The target is PEP-dependent dihydroxyacetone kinase 2, phosphoryl donor subunit DhaM, from Listeria innocua serovar 6a.

Target sequence: MISIVLVSHSQKITEGLQEMIVEMVGDTVHIISSGGTGDGRLGTNALMIADNIATCTNSEHIYIFCDIGSAILSAETALELLDTELLEKTTIIDAPLVEGAFTAAVQSLVNPSKEAILQELTNVH

Starting nanobody, numbered sequentially along the chain: QLQLVESGGGLVQAGGSMRLSCAASRNVRFDLMGWHRQAPGKQRELVAKIAEDVTNYADSVKGRFTISRDNTKNTVYLQMNSLKVEDTAVYYCAAFNLKIFSFYWGQGTQVTVSS

Predicted starting complex, target first:
């Protein structure tokens, strides 16, 4: 099983995207909404992102998708908070948030290997 | 554009069987195909999905429902066995094409399971 972590300044964006993906692929992929500050305001929260990643202990790999540059910085900061085991299985993906997350989720239904998912993500821009 | 047309719904007694069909207007071999359902007053839920040869099911239908497809006819099927009253819903065929990021829904077919 893989995990997909969604990061944006808006909690509503990541919750909406999570809902869309789960509706299409079901619960066989772990989709985690990690947008916003955690209290309903716009922004990012690296500690919250790291805490959400830490819940993915049974995932073979964890893929992080971000919408804009400051969300990427928060995701990078969150990686600095992880233990080595989680860090080694977590990758921030350079792909658009919506298209990239959908691609990873759908590809994981066919072949969940990291190599297959990363290959399919090269077709997304 | 892709058009999806469901058929095969109707009234069935509990314990009975029914097969739904979803005819697609083009080849859907590479689309994520699925069946969803919406019971009165409930949110729409995924029932079954198929991507290439890999199938997945909601826990509530495992062992009773089977999704399959015939790519020569561009048709996806949902075989429903051991039907229960709680299976009563409008059933929708859905397709998602990853290459163009397009979602398609059929208009739905009513399945009513009476005791």
């Amino acid at each position: 099983m893989i995990s997909i972590v969604l990061v944006s300044h808006s909690q509503k964006i990541t919750e909406g995207l999570q809902e869309m993906i789960v509706e299409m692929v079901g619960d066989t992929v772990h989709i985690i909404s990690s947008g916003g500050t955690g209290d309903g305001r716009l922004g990012t929260n690296a500690l919250m992102i790291a805490d959400n990643i830490a819940t993915c202990t049974n995932s073979e790999h964890i893929y992080i998708f971000c919408d804009i540059g400051s969300a990427i910085l928060s995701a990078e900061t969150a990686l600095e908070l992880l233990d080595t085991e989680l860090l080694e299985k977590t990758t921030i993906i350079d792909a658009p948030l919506v298209e990239g997350a959908f691609t990873a989720a759908v590809q994981s239904l066919v072949n969940p290997s990291k190599e297959a998912i990363l290959q399919e993500l090269t077709n997304v821009h | 554009q892709l058009q999806l047309v469901e058929s095969g719904g109707g009234l069935v007694q509990a314990g009975g069987s029914m097969r739904l069909s979803c005819a697609a207007s083009r080849n859907v071999r590479f689309d994520l195909m699925g069946w969803h359902r919406q019971a009165p007053g409930k949110q729409r839920e995924l029932v079954a999905k198929i991507a290439e040869d890999v199938t997945n099911y909601a826990d509530s239908v495992k062992g009773r429902f089977t999704i399959s497809r015939d790519n020569t006819k561009n048709t996806v099927y949902l075989q429903m066995n051991s039907l229960k009253v709680e299976d009563t819903a409008v059933y929708y065929c859905a397709a998602f094409n990853l290459k163009i990021f397009s979602f398609y829904w059929g208009q739905g077919t009513q399945v009513t399971v009476s005791s």

All structures and binding effects described here are computed, and none has been measured.

## Mutant 1

Problem: How does A51L+F96V+F101D, spanning CDR2 and CDR3, compare with the starting nanobody, the initial reference?

Solution: It ranks worse. Removing aromatic rings from CDR3 may be costly, but neither design is placed reliably on the target, so contacts cannot explain the result.

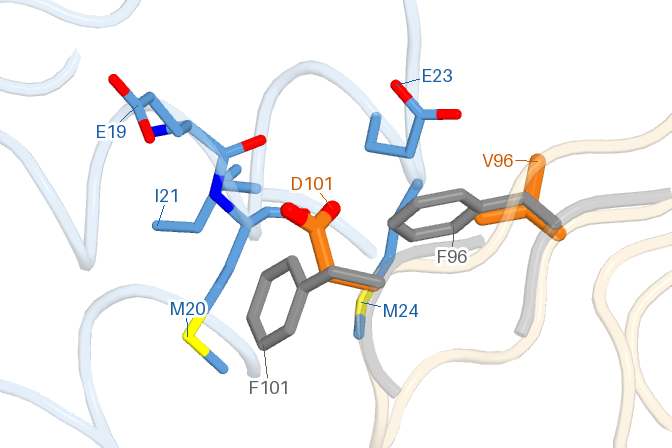
F101D and F96V near target M20, E23 and M24, with the old binder overlaid on the new pose, old side chains gray, new ones orange and target residues blue. Throughout, dashed lines are the polar contacts of just the one model drawn; the text follows the consensus of the predictions, so the two can differ.

## Mutant 2

Problem: What follows when F96M+L98Q+F101R makes CDR3 more polar?

Solution: The predicted effect is negative. The binding geometry remains uncertain, and no single mutation can be blamed.

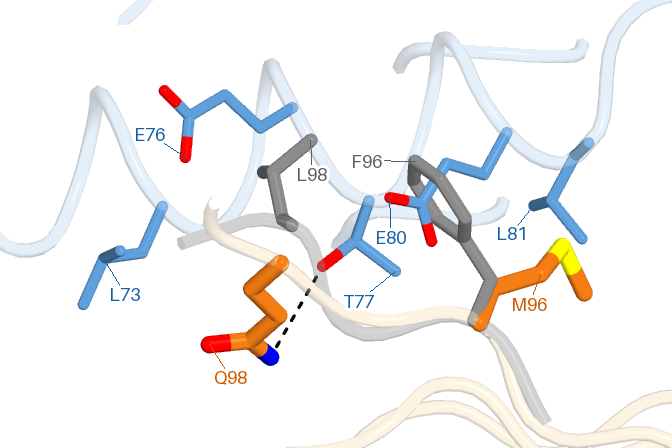
L98Q and F96M near target L73, E76, T77 and E80, with the old binder overlaid on the new pose.

## Mutant 3

Problem: What does F101E do alone?

Solution: It is predicted to be harmful. There are no trustworthy contacts to inspect, but this CDR3 position appears to prefer a nonpolar ring to a carboxylate.

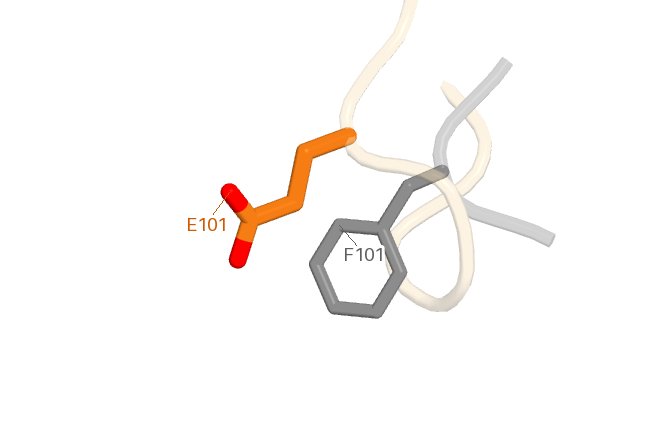
F101E, with the old binder overlaid on the new pose and no target residue close enough to draw.

## Mutant 4

Problem: How does the opposite charge, F101K, fare?

Solution: It also underperforms in silico, again with uncertain placement. Since both charges lose, the likely issue is giving up phenylalanine's shape or hydrophobicity.

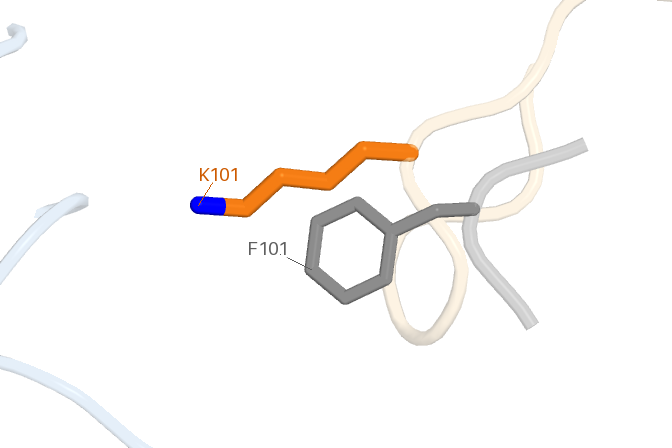
F101K, with the old binder overlaid on the new pose and no target residue within drawing range.

## Mutant 5

Problem: N56W exchanges a small CDR2 amide for a bulky indole. What is the effect?

Solution: The mutant ranks worse. Added bulk or altered hydrogen bonding could be responsible, though the modelled complex is too uncertain to tell.

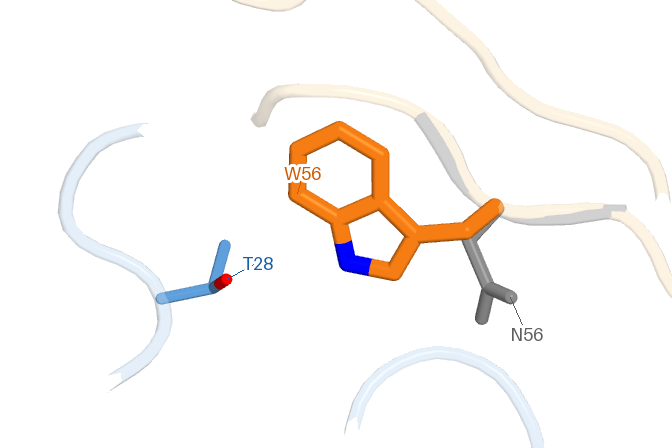
N56W near target T28, with the old binder overlaid on the new pose.

## Mutant 6

Problem: F96W+F103L resizes hydrophobic side chains in CDR3. How does it rank?

Solution: Worse than the reference. No dependable binding mode emerges, and the effects of the larger ring at 96 and the lost ring at 103 cannot be separated.

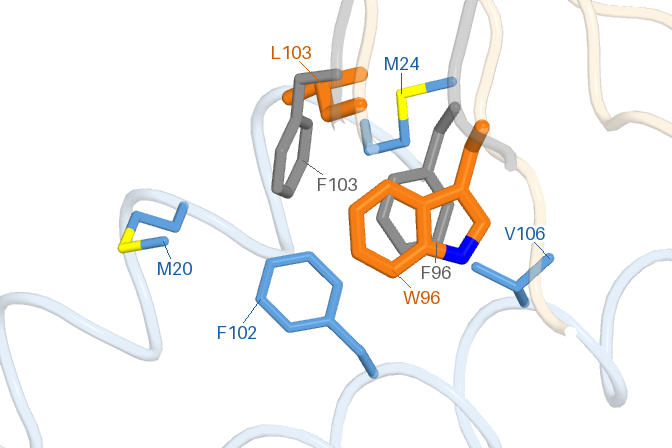
F96W+F103L beside target M20, M24, F102 and V106.

## Mutant 7

Problem: What happens when L32V shortens a CDR1 side chain?

Solution: The predicted effect is negative. Leucine's longer reach may matter, although no reliable contacts are available to support that inference.

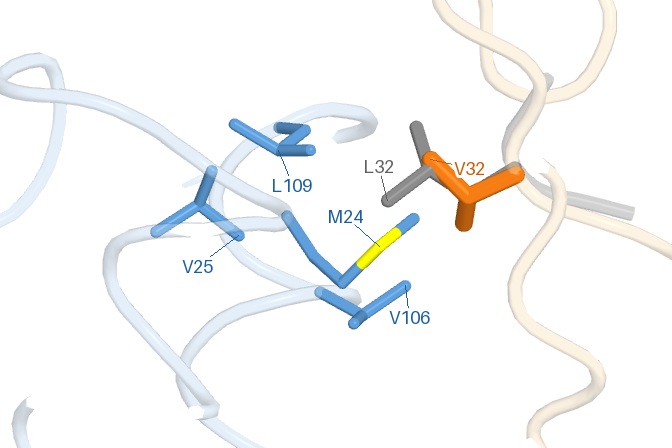
L32V beside target M24, V25, V106 and L109.

## Mutant 8

Problem: How does L98R+F103P in CDR3 perform?

Solution: It underperforms in silico, leaving the starting nanobody as the reference. Arginine adds charge and proline constrains the backbone, but with placement unresolved, either could be responsible.

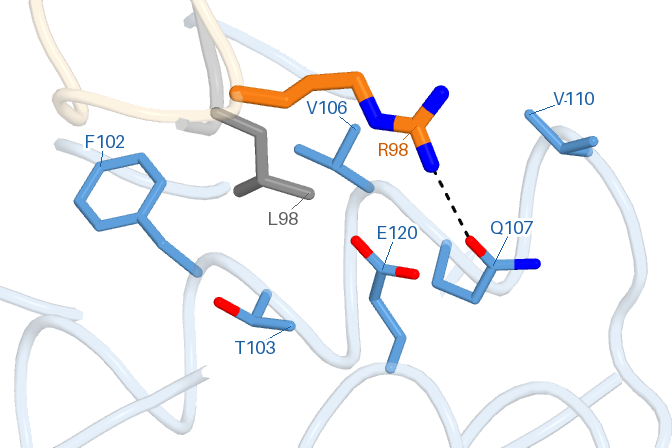
L98R near target T103, V106, Q107 and E120.

## Mutant 9

Problem: A51I enlarges a nonpolar CDR2 side chain. What is the outcome?

Solution: It ranks far better and becomes the reference. The nanobody now adopts a well-defined position, with its I51 against target L109 and V110. Isoleucine plausibly reaches a hydrophobic patch on this helix that alanine is too short to cover. The similar A51L appears only alongside CDR3 mutations in mutant 1, so leucine's own merit is unknown.

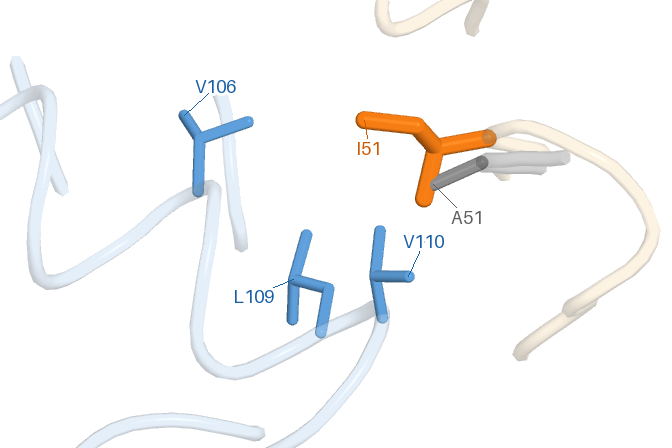
A51I beside target V106, L109 and V110.

## Mutant 10

Problem: What does I51V+V54D+L98W do to this reference?

Solution: The predicted effect is strongly negative, and the reference stays. Beforehand, binder I51 rests against target L109 and V110, binder V54 grazes the same residues, and binder L98 meets target T103 and V106. Afterward, the binding mode is no longer reliable. Shorter reach at 51, a charge beside the nonpolar patch at 54 and crowding at 98 are all possible causes.

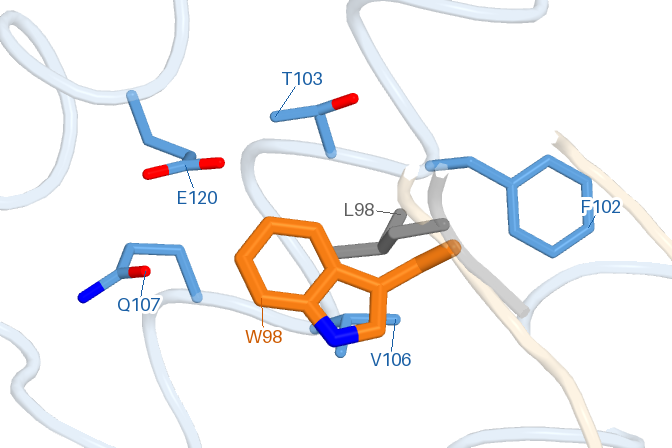
L98W near target F102, T103, V106, Q107 and E120.

## Mutant 11

Problem: How does L98R+F103M in CDR3 compare with the reference?

Solution: It outperforms the reference in silico, and both mutations are kept. Binder R98 retains leucine's contact with target V106, gives up T103 and hydrogen-bonds to Q107. Binder M103 touches target M24, whereas phenylalanine also reaches M20 and F102. Binder W105 loses its contact with target M24.

Arginine's nonpolar stem and polar tip may compensate for the reduced packing, though neither mutation is isolated. L98R also occurs in the lower-ranking mutant 8, with P103 and without I51, so context probably matters.

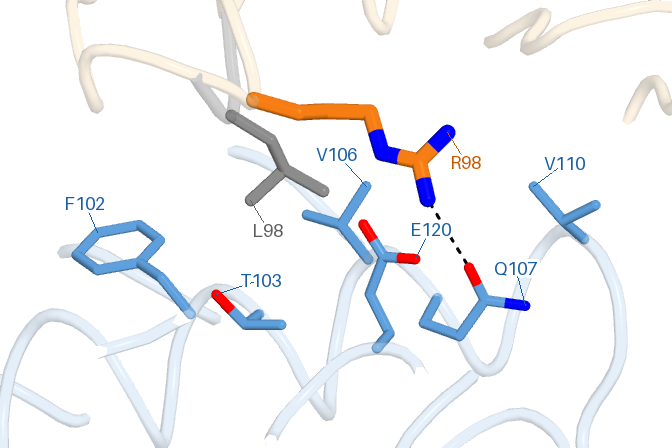
L98R among target V106, Q107, V110 and E120.

## Mutant 12

Problem: What is the effect of V28I+F30Y+I100T, across CDR1 and CDR3?

Solution: The combination is predicted to be helpful and is carried forward. None of these binder positions touches the target consistently, before or after, but binder M103 gains contact with target F102. An indirect effect on loop shape is possible, with no clear credit to any one mutation.

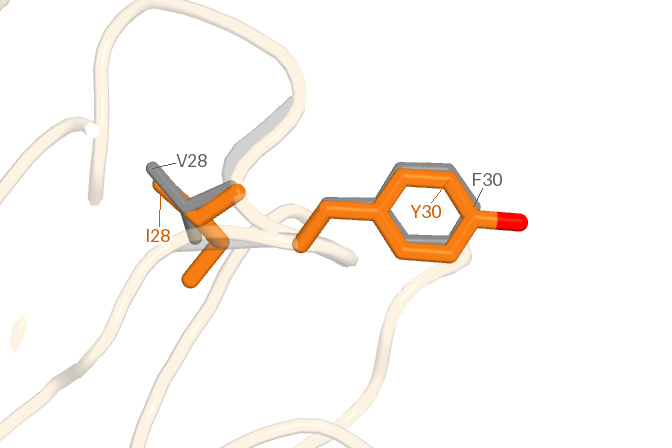
V28I and F30Y, with no target residue near enough to show.

## Mutant 13

Problem: S102G removes a CDR3 side chain. How does it rank?

Solution: Slightly better, making it the reference. Neither serine nor glycine steadily engages the target. Elsewhere, binder L32 gains contact with target V25, and binder H36 trades packing against target E23 for a hydrogen bond to its backbone. Glycine's flexibility may let the interface settle a little differently.

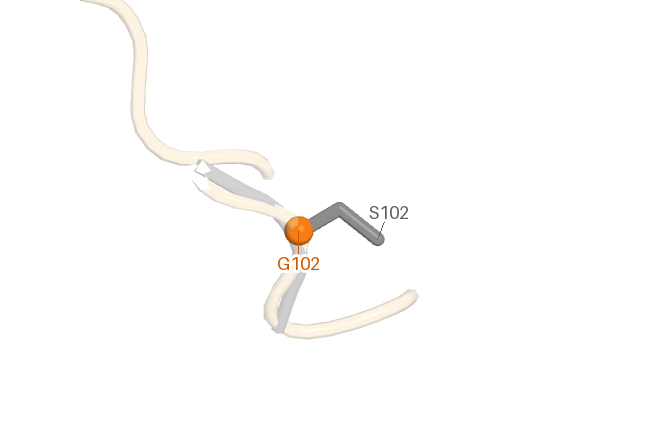
S102G, with no target residue within drawing range.

## Mutant 14

Problem: F101H keeps an aromatic ring but makes it polar. What follows?

Solution: It is predicted to be harmful and is not kept. Binder F101 lies against target E99 and F102. Histidine keeps target E99, loses F102, touches V124 and hydrogen-bonds to T103.

Elsewhere, binder Y30 gains a hydrogen bond to target E120, and binder A94 meets target M24. However, binder H36 and K49 lose their hydrogen bonds to the target's E23 backbone and T28, respectively, and binder I51 leaves target L109. The new interactions apparently do not repay these losses, consistent with the preference for phenylalanine over glutamate and lysine.

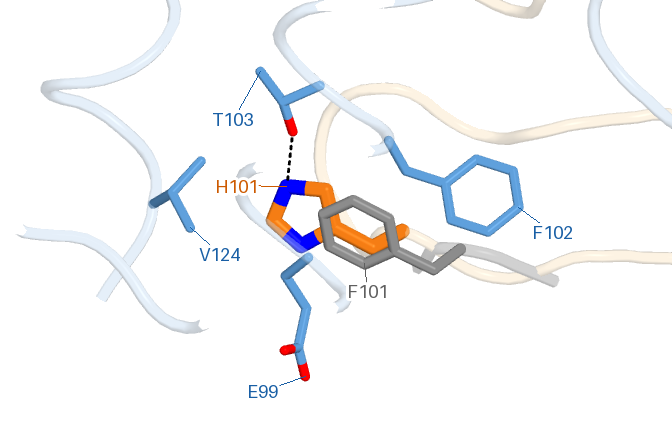
F101H beside target E99, F102, T103 and V124.

## Mutant 15

Problem: How does F96V+R98T+F101K in CDR3 fare?

Solution: It ranks far worse, so the reference stands. In the reference, binder F96 contacts target F102 and V106, and binder F101 contacts target E99 and F102. Binder R98 lies along target V106, hydrogen-bonds to Q107 and forms a salt bridge with E120. The mutant cannot be placed with confidence. Losing the rings together with arginine's reach probably strips CDR3 of its anchors, although each mutation's share is unknown.

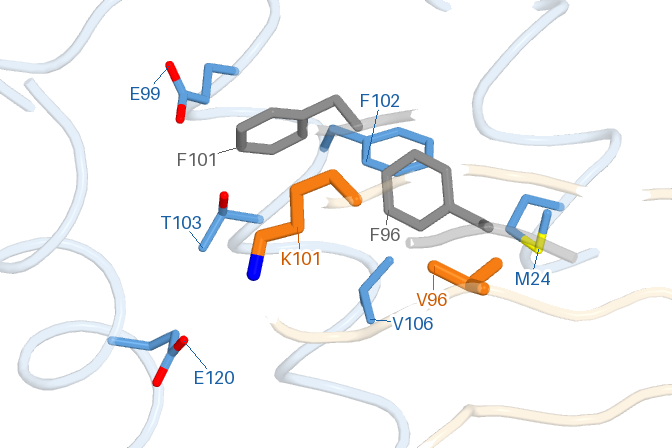
F101K and F96V near target M24, E99, F102 and V106.

## Mutant 16

Problem: What does D31F+M33I+N97D, in CDR1 and CDR3, change?

Solution: It is predicted to be harmless, ranking about the same, and is not adopted. These positions make no lasting target contact in either design. Binder H36 trades its hydrogen bond to the target E23 backbone for packing against that residue. Target M24 gains binder A94 but loses binder L32, and binder M103 leaves target M20. These shifts seem to have little net effect.

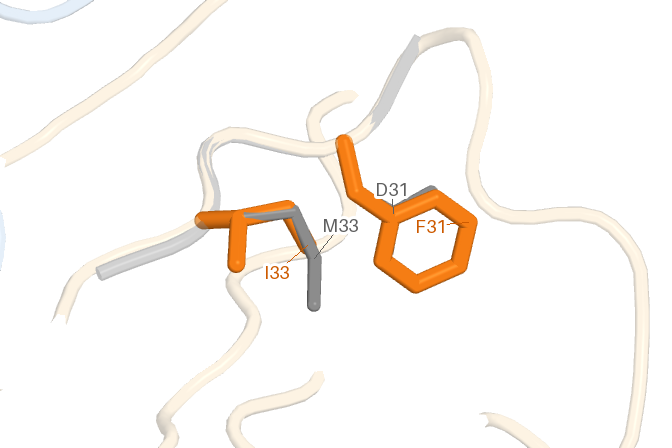
D31F and M33I, with no target residue close enough to draw.

## What the target wants

The best design is mutant 13, which carries V28I+F30Y+A51I+L98R+I100T+S102G+F103M and ranks far better than the start.

Final sequence: QLQLVESGGGLVQAGGSMRLSCAASRNIRYDLMGWHRQAPGKQRELVAKIIEDVTNYADSVKGRFTISRDNTKNTVYLQMNSLKVEDTAVYYCAAFNRKTFGMYWGQGTQVTVSS

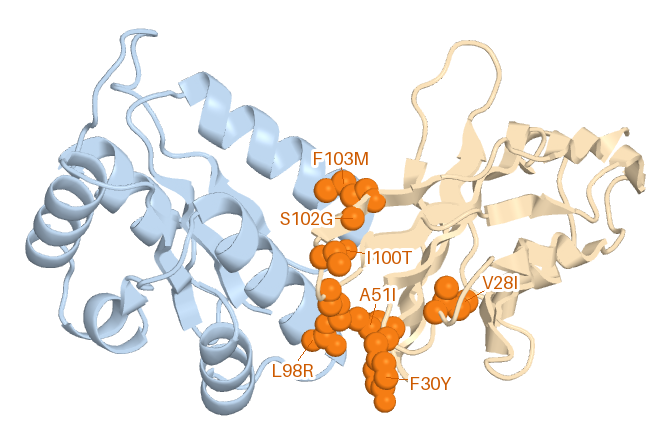
The whole final complex, with the target pale blue, the binder pale orange and side chains that differ from the start as orange spheres.

The predictions favor hydrophobic coverage of the target's helices. The clearest evidence supports isoleucine at binder position 51, against target L109 and V110, and phenylalanine at binder position 101, against target E99 and F102. Binder L32 covers target M24, V25 and L109, while the ring of binder F96 meets target F102 and V106. Flexible binder M103 reaches target M20, M24 and F102 in the final model. Binder W105 adds packing against target E23 and M24, as binder E52 does against target V110.

Around this core, the models favor matched polar groups. Binder R98 offers a long, positive side chain to target Q107 and E120. Binder K49 and N56 hydrogen-bond to target T28, with K49 also bonding to the backbone of target V25. From the binder's framework, H36 bonds to the backbone of target E23, and R44 forms a salt bridge with its side chain.

The predictions argue against charged residues or histidine at binder position 101, valine at 32 and tryptophan at 56. Replacing binder F96 or introducing I51V, V54D, L98W or F103P also looks risky, although that evidence comes only from combined mutations.